The starting design was a nanobody modelled against a TlpA family protein disulfide reductase from a Chitinophagaceae bacterium. It sat on a largely hydrophobic surface of strands and flanking helices, using CDR1, CDR2, and a little of CDR3 and the framework.

Target sequence: MGNPVSLADFKGKYVLLDFWASWCVPCRAENPNIVKAFRTYKDKGFTVLGVALERPDDKQLWMDAIHKDQLTWTQVSDFKFWNNDVAKLYGIAAVPQNFLIDPNGKIIEKNIKGEELEKMLTELFVN

Starting nanobody: DVQLVESGGGLVQPGGSLRLSCAASESLSKYIFMAWYRQGPGEQRELVAVIILVGAAAYADSVKGRFTISRDNAKNMVYLLMSNLRPEDTAVYYCNRVGGSPWGQGTQVTVSS

Here is the predicted structure of the unmutated complex.
């Protein structure tokens, strides 16, 4: 809700919809892999959308984690923790979880991490 | 402030269908998440469908398989196609961006035999 976001920033791109949280140790451990992927492919039609399951009082912790982990892509949170409206409808019962969305808006992969993420993106962007 | 005008509600028989429309006063292309909510008599407003970008939608269990959300960013419209309607779907339906305010007037859907 903070900074303006435009659908044009996502149009025609593969989008990793990444459910995470500043308090989530495995999420923090995966973040460097996502950063590497973003930096490698952001100019080739890849981006990330972070949805953070933060507690109402955790805004500063969330911002600190974004800065420390170098998460320079679009980040949103409603600060409703596990009552996050988006997370509930996407069936998120644990973090991290993610969905890879193709340029037509279709979910084509779920919960890809680490080496699997690198392999998938190589196949999509490097013949 | 975005203005939201919901329409398309009405009285239908169980098993019927309706298509709700939501017209926005400004470009929807700046809202990653658009959603439909509903509020039954004496109940809290609940999220029933959300759509990200142009296709990755998700639904509450109570409507999954029966409702379809879509958006047309060129026309600044969000839609909810409702099929196989049940009496428990009776509510005022609202669209909004997720986490957004203010709310529109909503559109009443009444499902009764």
């Amino acid at each position: 809700m903070g900074n303006p976001v435009s659908l044009a920033d996502f149009k025609g791109k593969y989008v990793l919809l990444d459910f995470w949280a500043s308090w989530c140790v495995p999420c923090r451990a995966e973040n460097p892999n996502i950063v590497k992927a973003f930096r490698t492919y952001k100019d080739k039609g890849f981006t990330v959308l972070g949805v953070a399951l933060e507690r109402p009082d955790d805004k500063q912790l969330w911002m600190d984690a974004i800065h420390k982990d170098q998460l320079t892509w679009t980040q949103v949170s409603d600060f409703k923790f596990w009552n996050n409206d988006v997370a509930k409808l996407y069936g998120i019962a644990a973090v991290p979880q993610n969905f890879l969305i193709d340029p037509n808006g279709k979910i084509i992969e779920k919960n890809i991490k680490g080496e699997e993420l690198e392999k998938m993106l190589t196949e999509l962007f490097v013949n | 402030d975005v203005q939201l005008v919901e329409s398309g509600g009405g009285l239908v028989q169980p098993g019927g269908s309706l298509r709700l429309s939501c017209a926005a006063s400004e470009s929807l292309s700046k809202y990653i998440f658009m959603a439909w909510y509903r509020q039954g008599p004496g109940e809290q407003r609940e999220l029933v469908a959300v759509i990200i970008l142009v296709g990755a939608a998700a639904y509450a269990d109570s409507v999954k398989g029966r409702f379809t959300i879509s958006r047309d960013n060129a026309k600044n419209m969000v839609y909810l196609l409702m099929s196989n309607l049940r009496p428990e779907d009776t509510a005022v339906y609202y669209c909004n961006r997720v986490g957004g305010s203010p709310w529109g007037q909503g559109t009443q859907v009444t499902v009764s035999s």

Numbering runs sequentially along each chain and follows no antibody scheme. All structures and effects on binding described here came from computational prediction rather than laboratory measurement.

In CDR1, Ile32 and Phe33 covered the target's Leu49 and nearby side chains, while Ser29 paired backbones with target Leu7. In CDR2, Ile52 and Leu53 lay on the target's Leu17 and Val15, and the Ala56 backbone hydrogen-bonded to target Tyr90 and Gly105. The binder's Leu47, Val50 and Ala58 gathered around Leu89 on a target helix. This was the initial working design.

The Ile52Arg/Gly55Ala candidate was predicted to bind far worse, and no reliable pose emerged. Ile52 had rested on target Leu17, and Gly55 had only grazed target Gly105. Burying a charge among hydrophobic side chains was a plausible cost, though the substitutions were not separated.

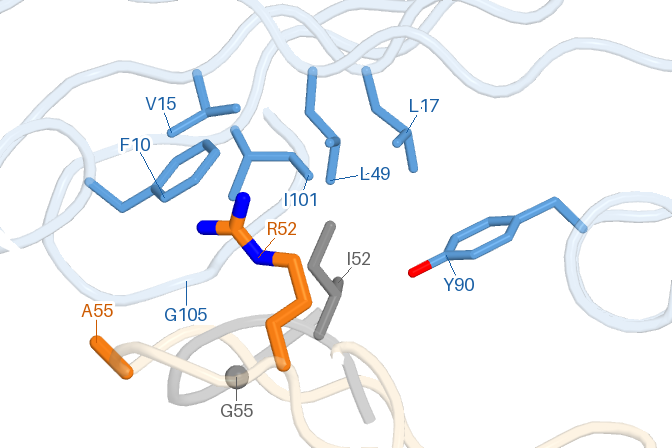
Ile52Arg/Gly55Ala near target Leu17 and Gly105, with old side chains gray, new ones orange and target residues blue. These views use one predicted model apiece and draw its polar contacts as dashes; some don't hold up in repeat predictions, and the text doesn't count them.

After Ser29Val/Phe33Trp/Val54Met, predicted affinity was about the same, and the working design stayed. The larger Trp33 reached further, to the target's Met1, Leu17 and Val76, and hydrogen-bonded to its Tyr90. Met54 met target Phe10 and Gly105, while position 29 lost its backbone bond to target Leu7. The added contacts brought no net benefit.

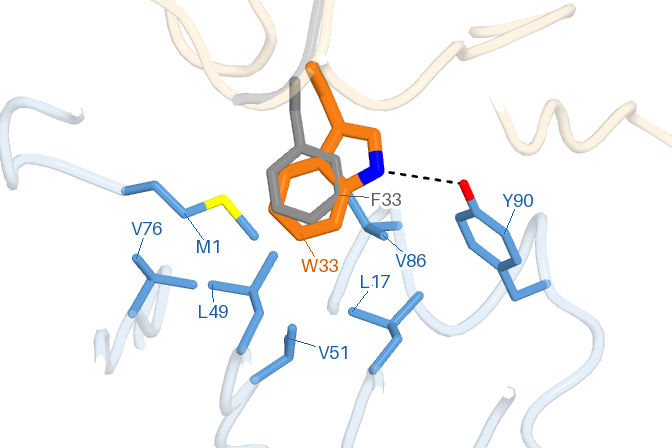
Phe33Trp among target Leu17, Leu49, Val51 and Tyr90.

With Leu53Thr/Ala56Phe/Ala57Leu, the modelled complex seemed more loosely bound. Its pose was uncertain, but the shorter, polar threonine may have given up leucine's hold on the target's Leu7, Phe10 and Val15. Positions 56 and 57 also grew bulkier beside target Tyr90.

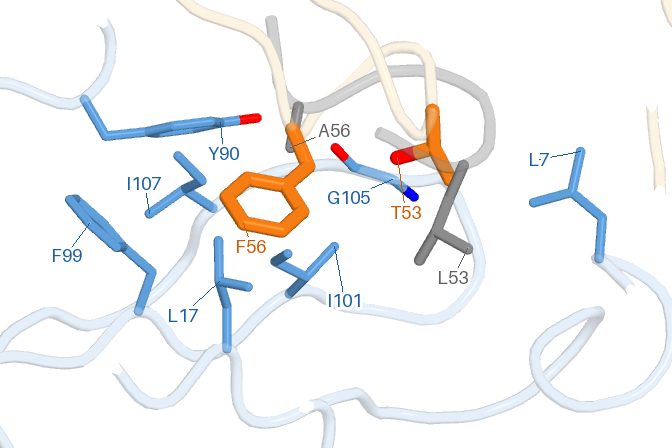
Ala56Phe and Leu53Thr laid onto the earlier pose, near target Leu7, Tyr90 and Ile101.

For Gly55Thr alone, the computed result was a large loss relative to the working design, with no dependable pose. Glycine's faint contact with target Gly105 did not explain this. Possibly the loop, as it sat in this design, needed glycine's flexibility.

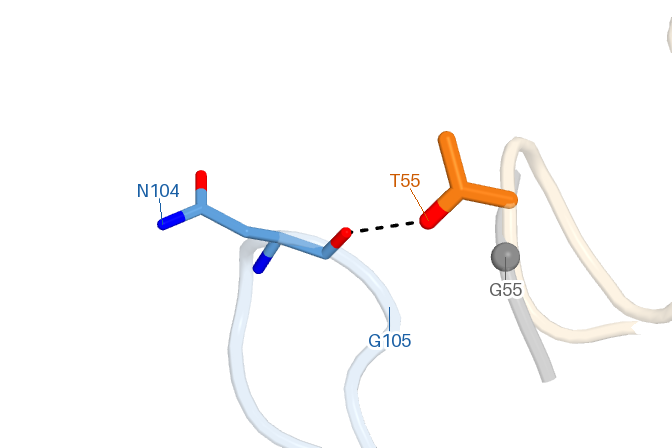
Gly55Thr beside target Asn104 and Gly105.

The Ser29Ala/Ala56Leu/Ala58Gly candidate was expected to bind far worse and could not be placed with confidence. Glycine removed the methyl group that had rested on the target's Leu89 and Tyr90. The other substitutions altered residues anchored through their backbones, so the cause remained unclear.

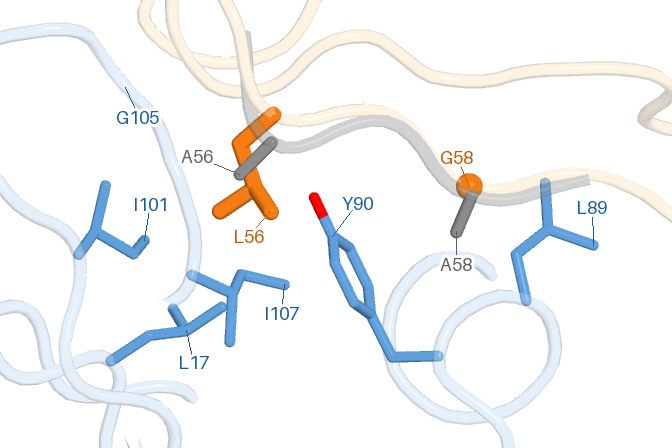
Ala56Leu and Ala58Gly laid onto the earlier pose, near target Leu89, Tyr90 and Ile101.

After Val50Ser/Ile52Phe, computed affinity was essentially unchanged, and neither substitution was kept. Ser50 withdrew from the target's Leu89 and Tyr90, while Phe52 traded target Leu17 for Phe10, Val15, Leu49 and Ile101. Hydrophobic packing gained at one position may have offset that lost at the other.

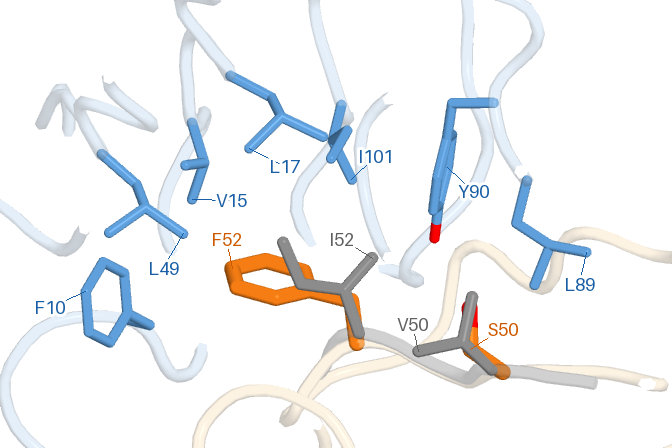
Ile52Phe and Val50Ser with target Phe10, Val15, Leu49 and Leu89.

With Ile32Gln/Phe33Leu/Ala56Ser, the predicted complex seemed more tightly bound, and this became the working design. The pose shifted. Gln32 left the target's Val5 and Phe10 for Thr74, the smaller Leu33 kept only target Leu49, and Ser56 hydrogen-bonded to the target's Gly105 backbone. The binder's Leu47 and Val98 gained target Val86 and Val76, respectively. The new seating may have mattered more than any single side chain.

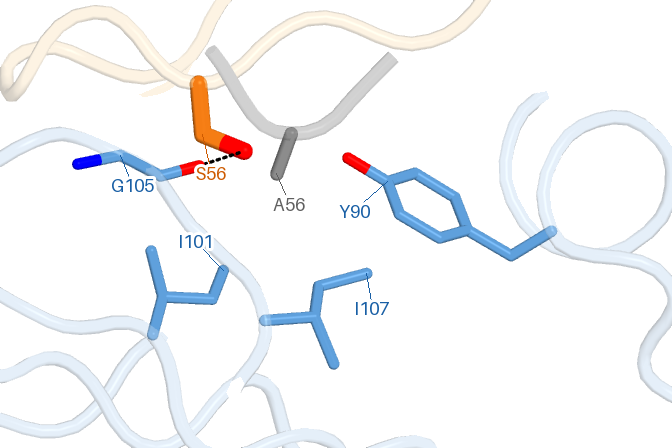
Ala56Ser beside target Tyr90, Ile101 and Gly105.

For Leu33Arg/Val50Ile/Ser56Asp, the prediction was a large loss, without a trustworthy pose. Charges replaced side chains that had lain against the target's Leu49 and Ile101, where little could probably compensate for stripping away their water. The milder change at position 50, facing target Leu89, could not be judged separately.

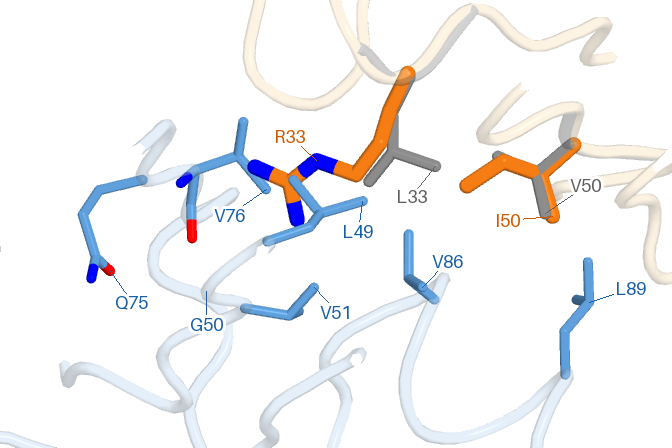
Leu33Arg and Val50Ile laid onto the earlier pose, near target Leu49, Val51 and Leu89.

The Leu53Phe/Tyr59Met/Gly99Tyr candidate was predicted to bind far worse. Where glycine had hardly reached the target, Tyr99 hydrogen-bonded to its Asp78, Asn84 and Val86 backbone. Phe53 met target Val15, and position 59 remained marginal. However, the pose moved, Gln32 lost target Leu49, and Ser56 lost its bond to target Gly105. The new peripheral contacts apparently did not repay those losses.

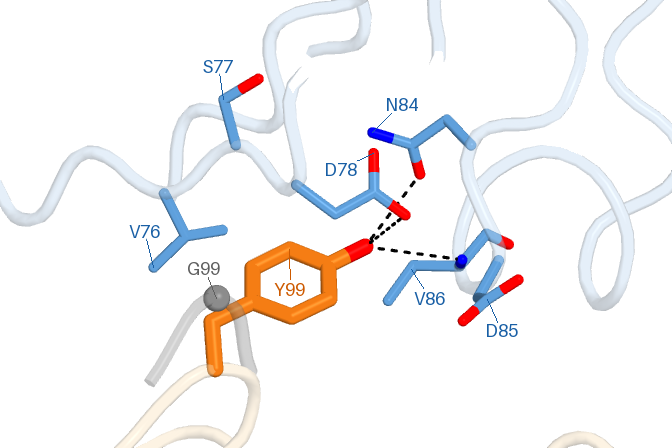
Gly99Tyr among target Val76, Ser77, Asp78 and Asn84.

After Ser56Leu/Gly99Asn, expected affinity was about the same, so the working design was retained. Leu56 exchanged the hydrogen bond to target Gly105 for a backbone bond to Tyr90 and packing against Tyr90, Ile101 and Ile107. Asn99 bonded to the target's Ser77 backbone. In this setting, position 56 had room for a larger side chain.

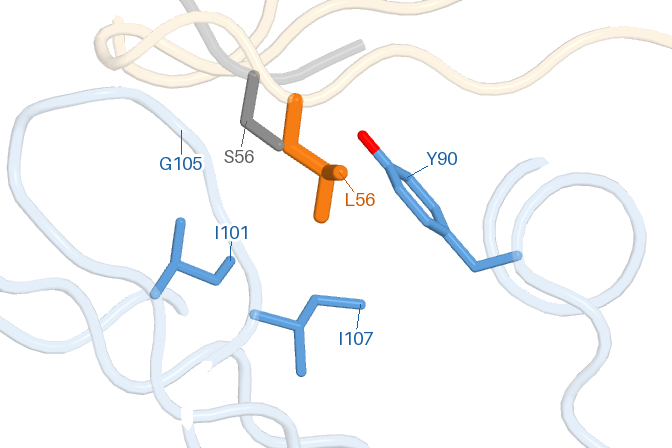
Ser56Leu against target Tyr90, Ile101 and Ile107.

With Ser101Gly, the modelled complex seemed just as tightly bound, and the substitution was set aside. This CDR3 position made no lasting target contact with either residue.

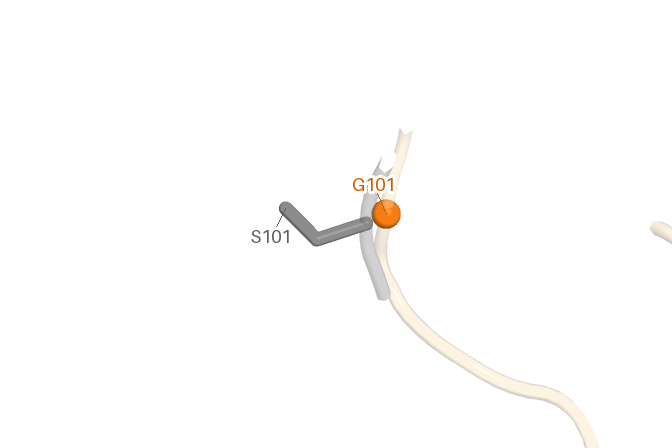
Ser101Gly, with no target residue close enough to be drawn.

For Leu33Ile/Ala58Leu/Tyr59Met, the computed result was a large loss, and the pose was unresolved. Isoleucine changed the branching against target Leu49, and leucine may have crowded the spot alanine filled beside the target's Leu89 and Tyr90. Tyr59 had contributed little contact.

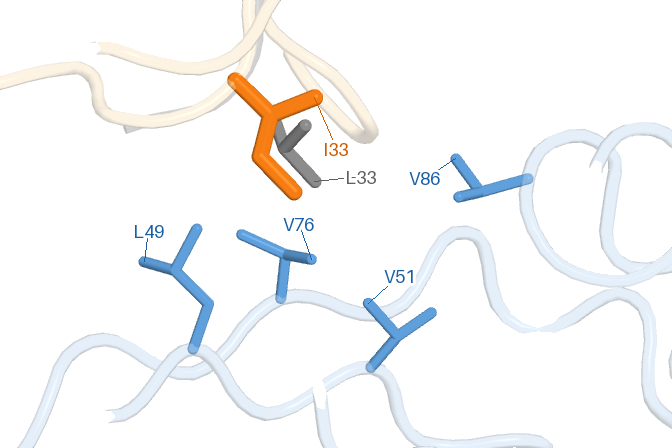
Leu33Ile near target Leu49, Val51 and Val76.

The Gln32Met/Leu33Phe/Ile52Gln candidate was expected to bind far worse, with no convincing pose. The replaced residues had all touched target Leu49. Putting a polar amide at position 52 while removing one near target Thr74 may have mismatched both surroundings.

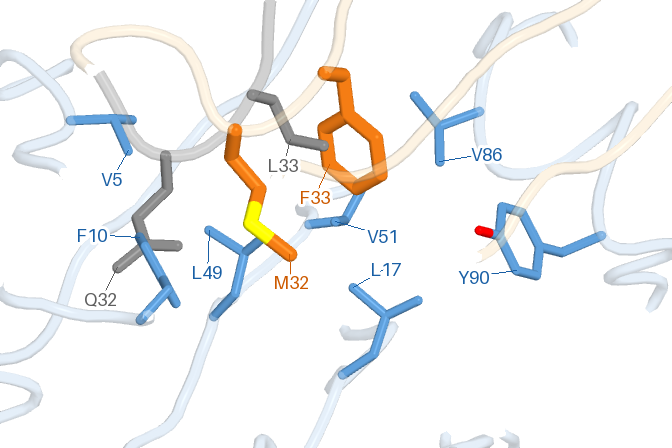
Leu33Phe and Gln32Met near target Phe10, Leu49 and Val51.

After Ser29Asp/Gly55Thr, predicted affinity was higher, and both substitutions entered the working design. Position 29 had no stable contact before or after. Thr55, unlike the glycine, hydrogen-bonded to the target backbone at Pro103 and Gly105 and leaned on Asn104. The pose shifted, letting Gln32 bond to target Thr74 and bringing Ile52 and Leu53 onto target Leu17 and Val15. Gly55Thr alone had fared badly in the starting design, so its effect apparently depended on the intervening substitutions, on Asp29, or on both.

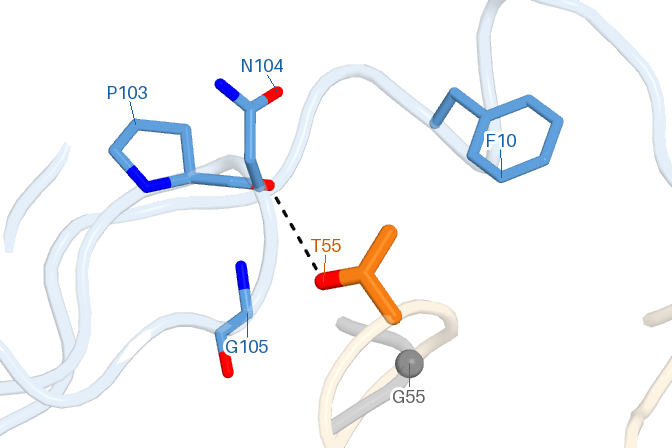
Gly55Thr beside target Pro103, Asn104 and Gly105.

With Val50Ala/Leu53Arg/Gly99Lys, the computed complex seemed more loosely bound. Arg53 kept target Val15 but brought its positive charge close to the target's Lys13, a likely repulsion. The smaller Ala50 scarcely reached target Leu89, Lys99 added nothing appreciable, and Val98 lost the target's Val76 and Val86.

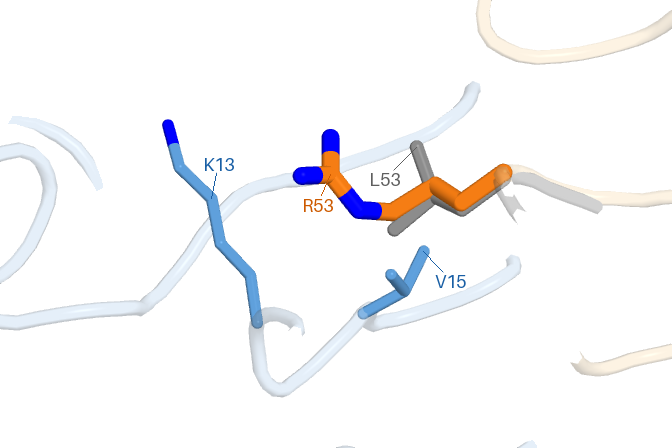
Leu53Arg beside target Lys13 and Val15.

For Ser56His, the predicted result was a gain, and it was carried forward. Histidine preserved serine's hydrogen bond to the target's Gly105 backbone, added one to Tyr90, and lay against Tyr90, Ile101 and Ile107. A ring able to both pack and hydrogen-bond appeared to suit this partly polar pocket.

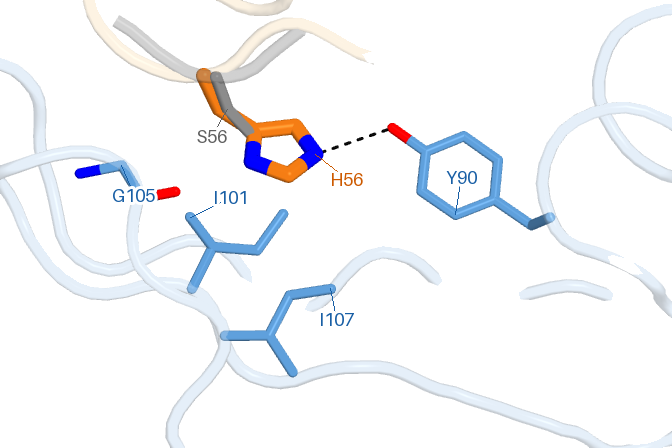
Ser56His among target Tyr90, Ile101, Gly105 and Ile107.

The Leu53Val candidate was predicted to bind worse. Leucine had reached the target's Lys13 and Val15, whereas valine met Phe10 instead. Both are hydrophobic, which suggested that leucine's length and shape mattered.

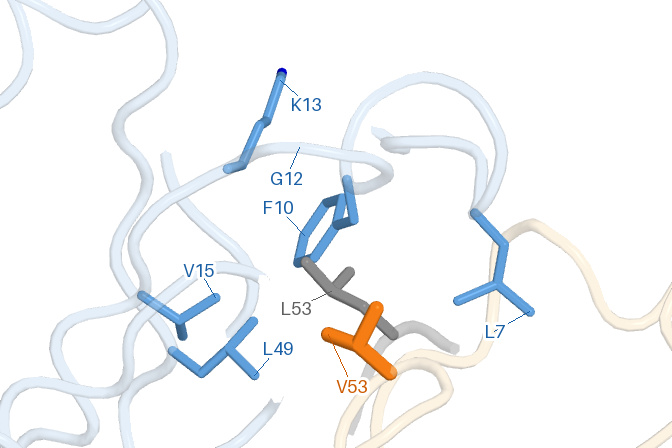
Leu53Val near target Phe10, Lys13 and Val15.

After Leu33Tyr, modelled affinity was far lower. Tyrosine extended beyond target Leu49 to Leu17, Val51 and Val76 and hydrogen-bonded to the Gly50 backbone. The pose shifted: Asp29 engaged target Leu7, but Ile52 lost target Leu49, and Leu53 lost target Lys13 and Val15. Aromatic residues had fitted here in the starting pose, so the ring probably conflicted with the later seating of CDR2.

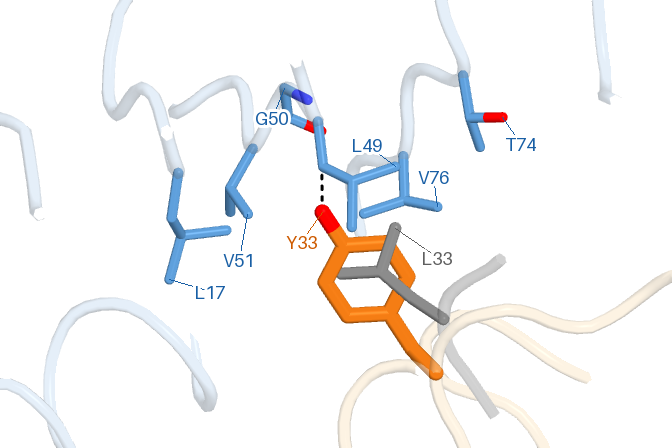
Leu33Tyr among target Leu17, Leu49, Gly50 and Val51.

The best design overall was the Ser56His candidate, which differed from the start by Ser29Asp/Ile32Gln/Phe33Leu/Gly55Thr/Ala56His. It was predicted to bind far better than the starting design, with a confidently modelled interface.

Final nanobody: DVQLVESGGGLVQPGGSLRLSCAASESLDKYQLMAWYRQGPGEQRELVAVIILVTHAAYADSVKGRFTISRDNAKNMVYLLMSNLRPEDTAVYYCNRVGGSPWGQGTQVTVSS

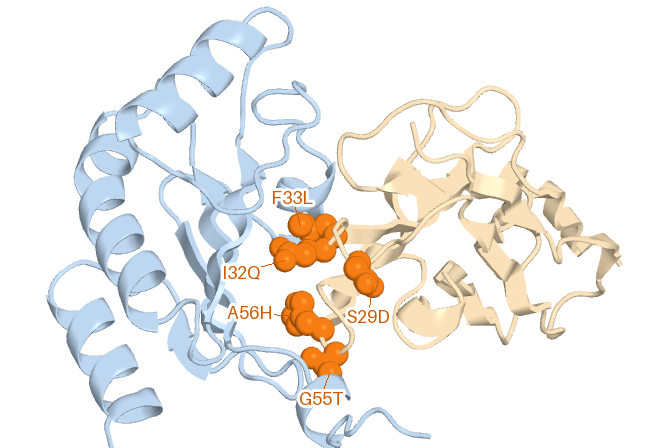
The whole final complex, with the target pale blue, the binder pale orange and side chains that differ from the start as orange spheres.

The predictions favored a hydrophobic center of moderately sized side chains: Leu33 and Ile52 on the target's Leu49, with Ile52 also on Leu17, and Leu53 on target Val15 and Lys13. The binder's Leu47, Val50 and Ala58 covered the target helix around Leu89, and Val98 met target Val76 and Val86. At the edges, they favored neutral hydrogen-bonding residues: Gln32 toward target Thr74, Thr55 toward the target's Pro103–Gly105 backbone in the later pose, and His56 between target Tyr90 and Gly105. Of these, only His56 was shown to help as a single substitution.

In the final pose, the predictions argued against tyrosine at binder position 33 and shortening Leu53. Less certainly, since other substitutions came along, they disfavored charges at 33, 52 or 56, a positive charge beside target Lys13, and resizing Ala58. Extra contacts did not pay when they came with the loss of CDR2's existing hold.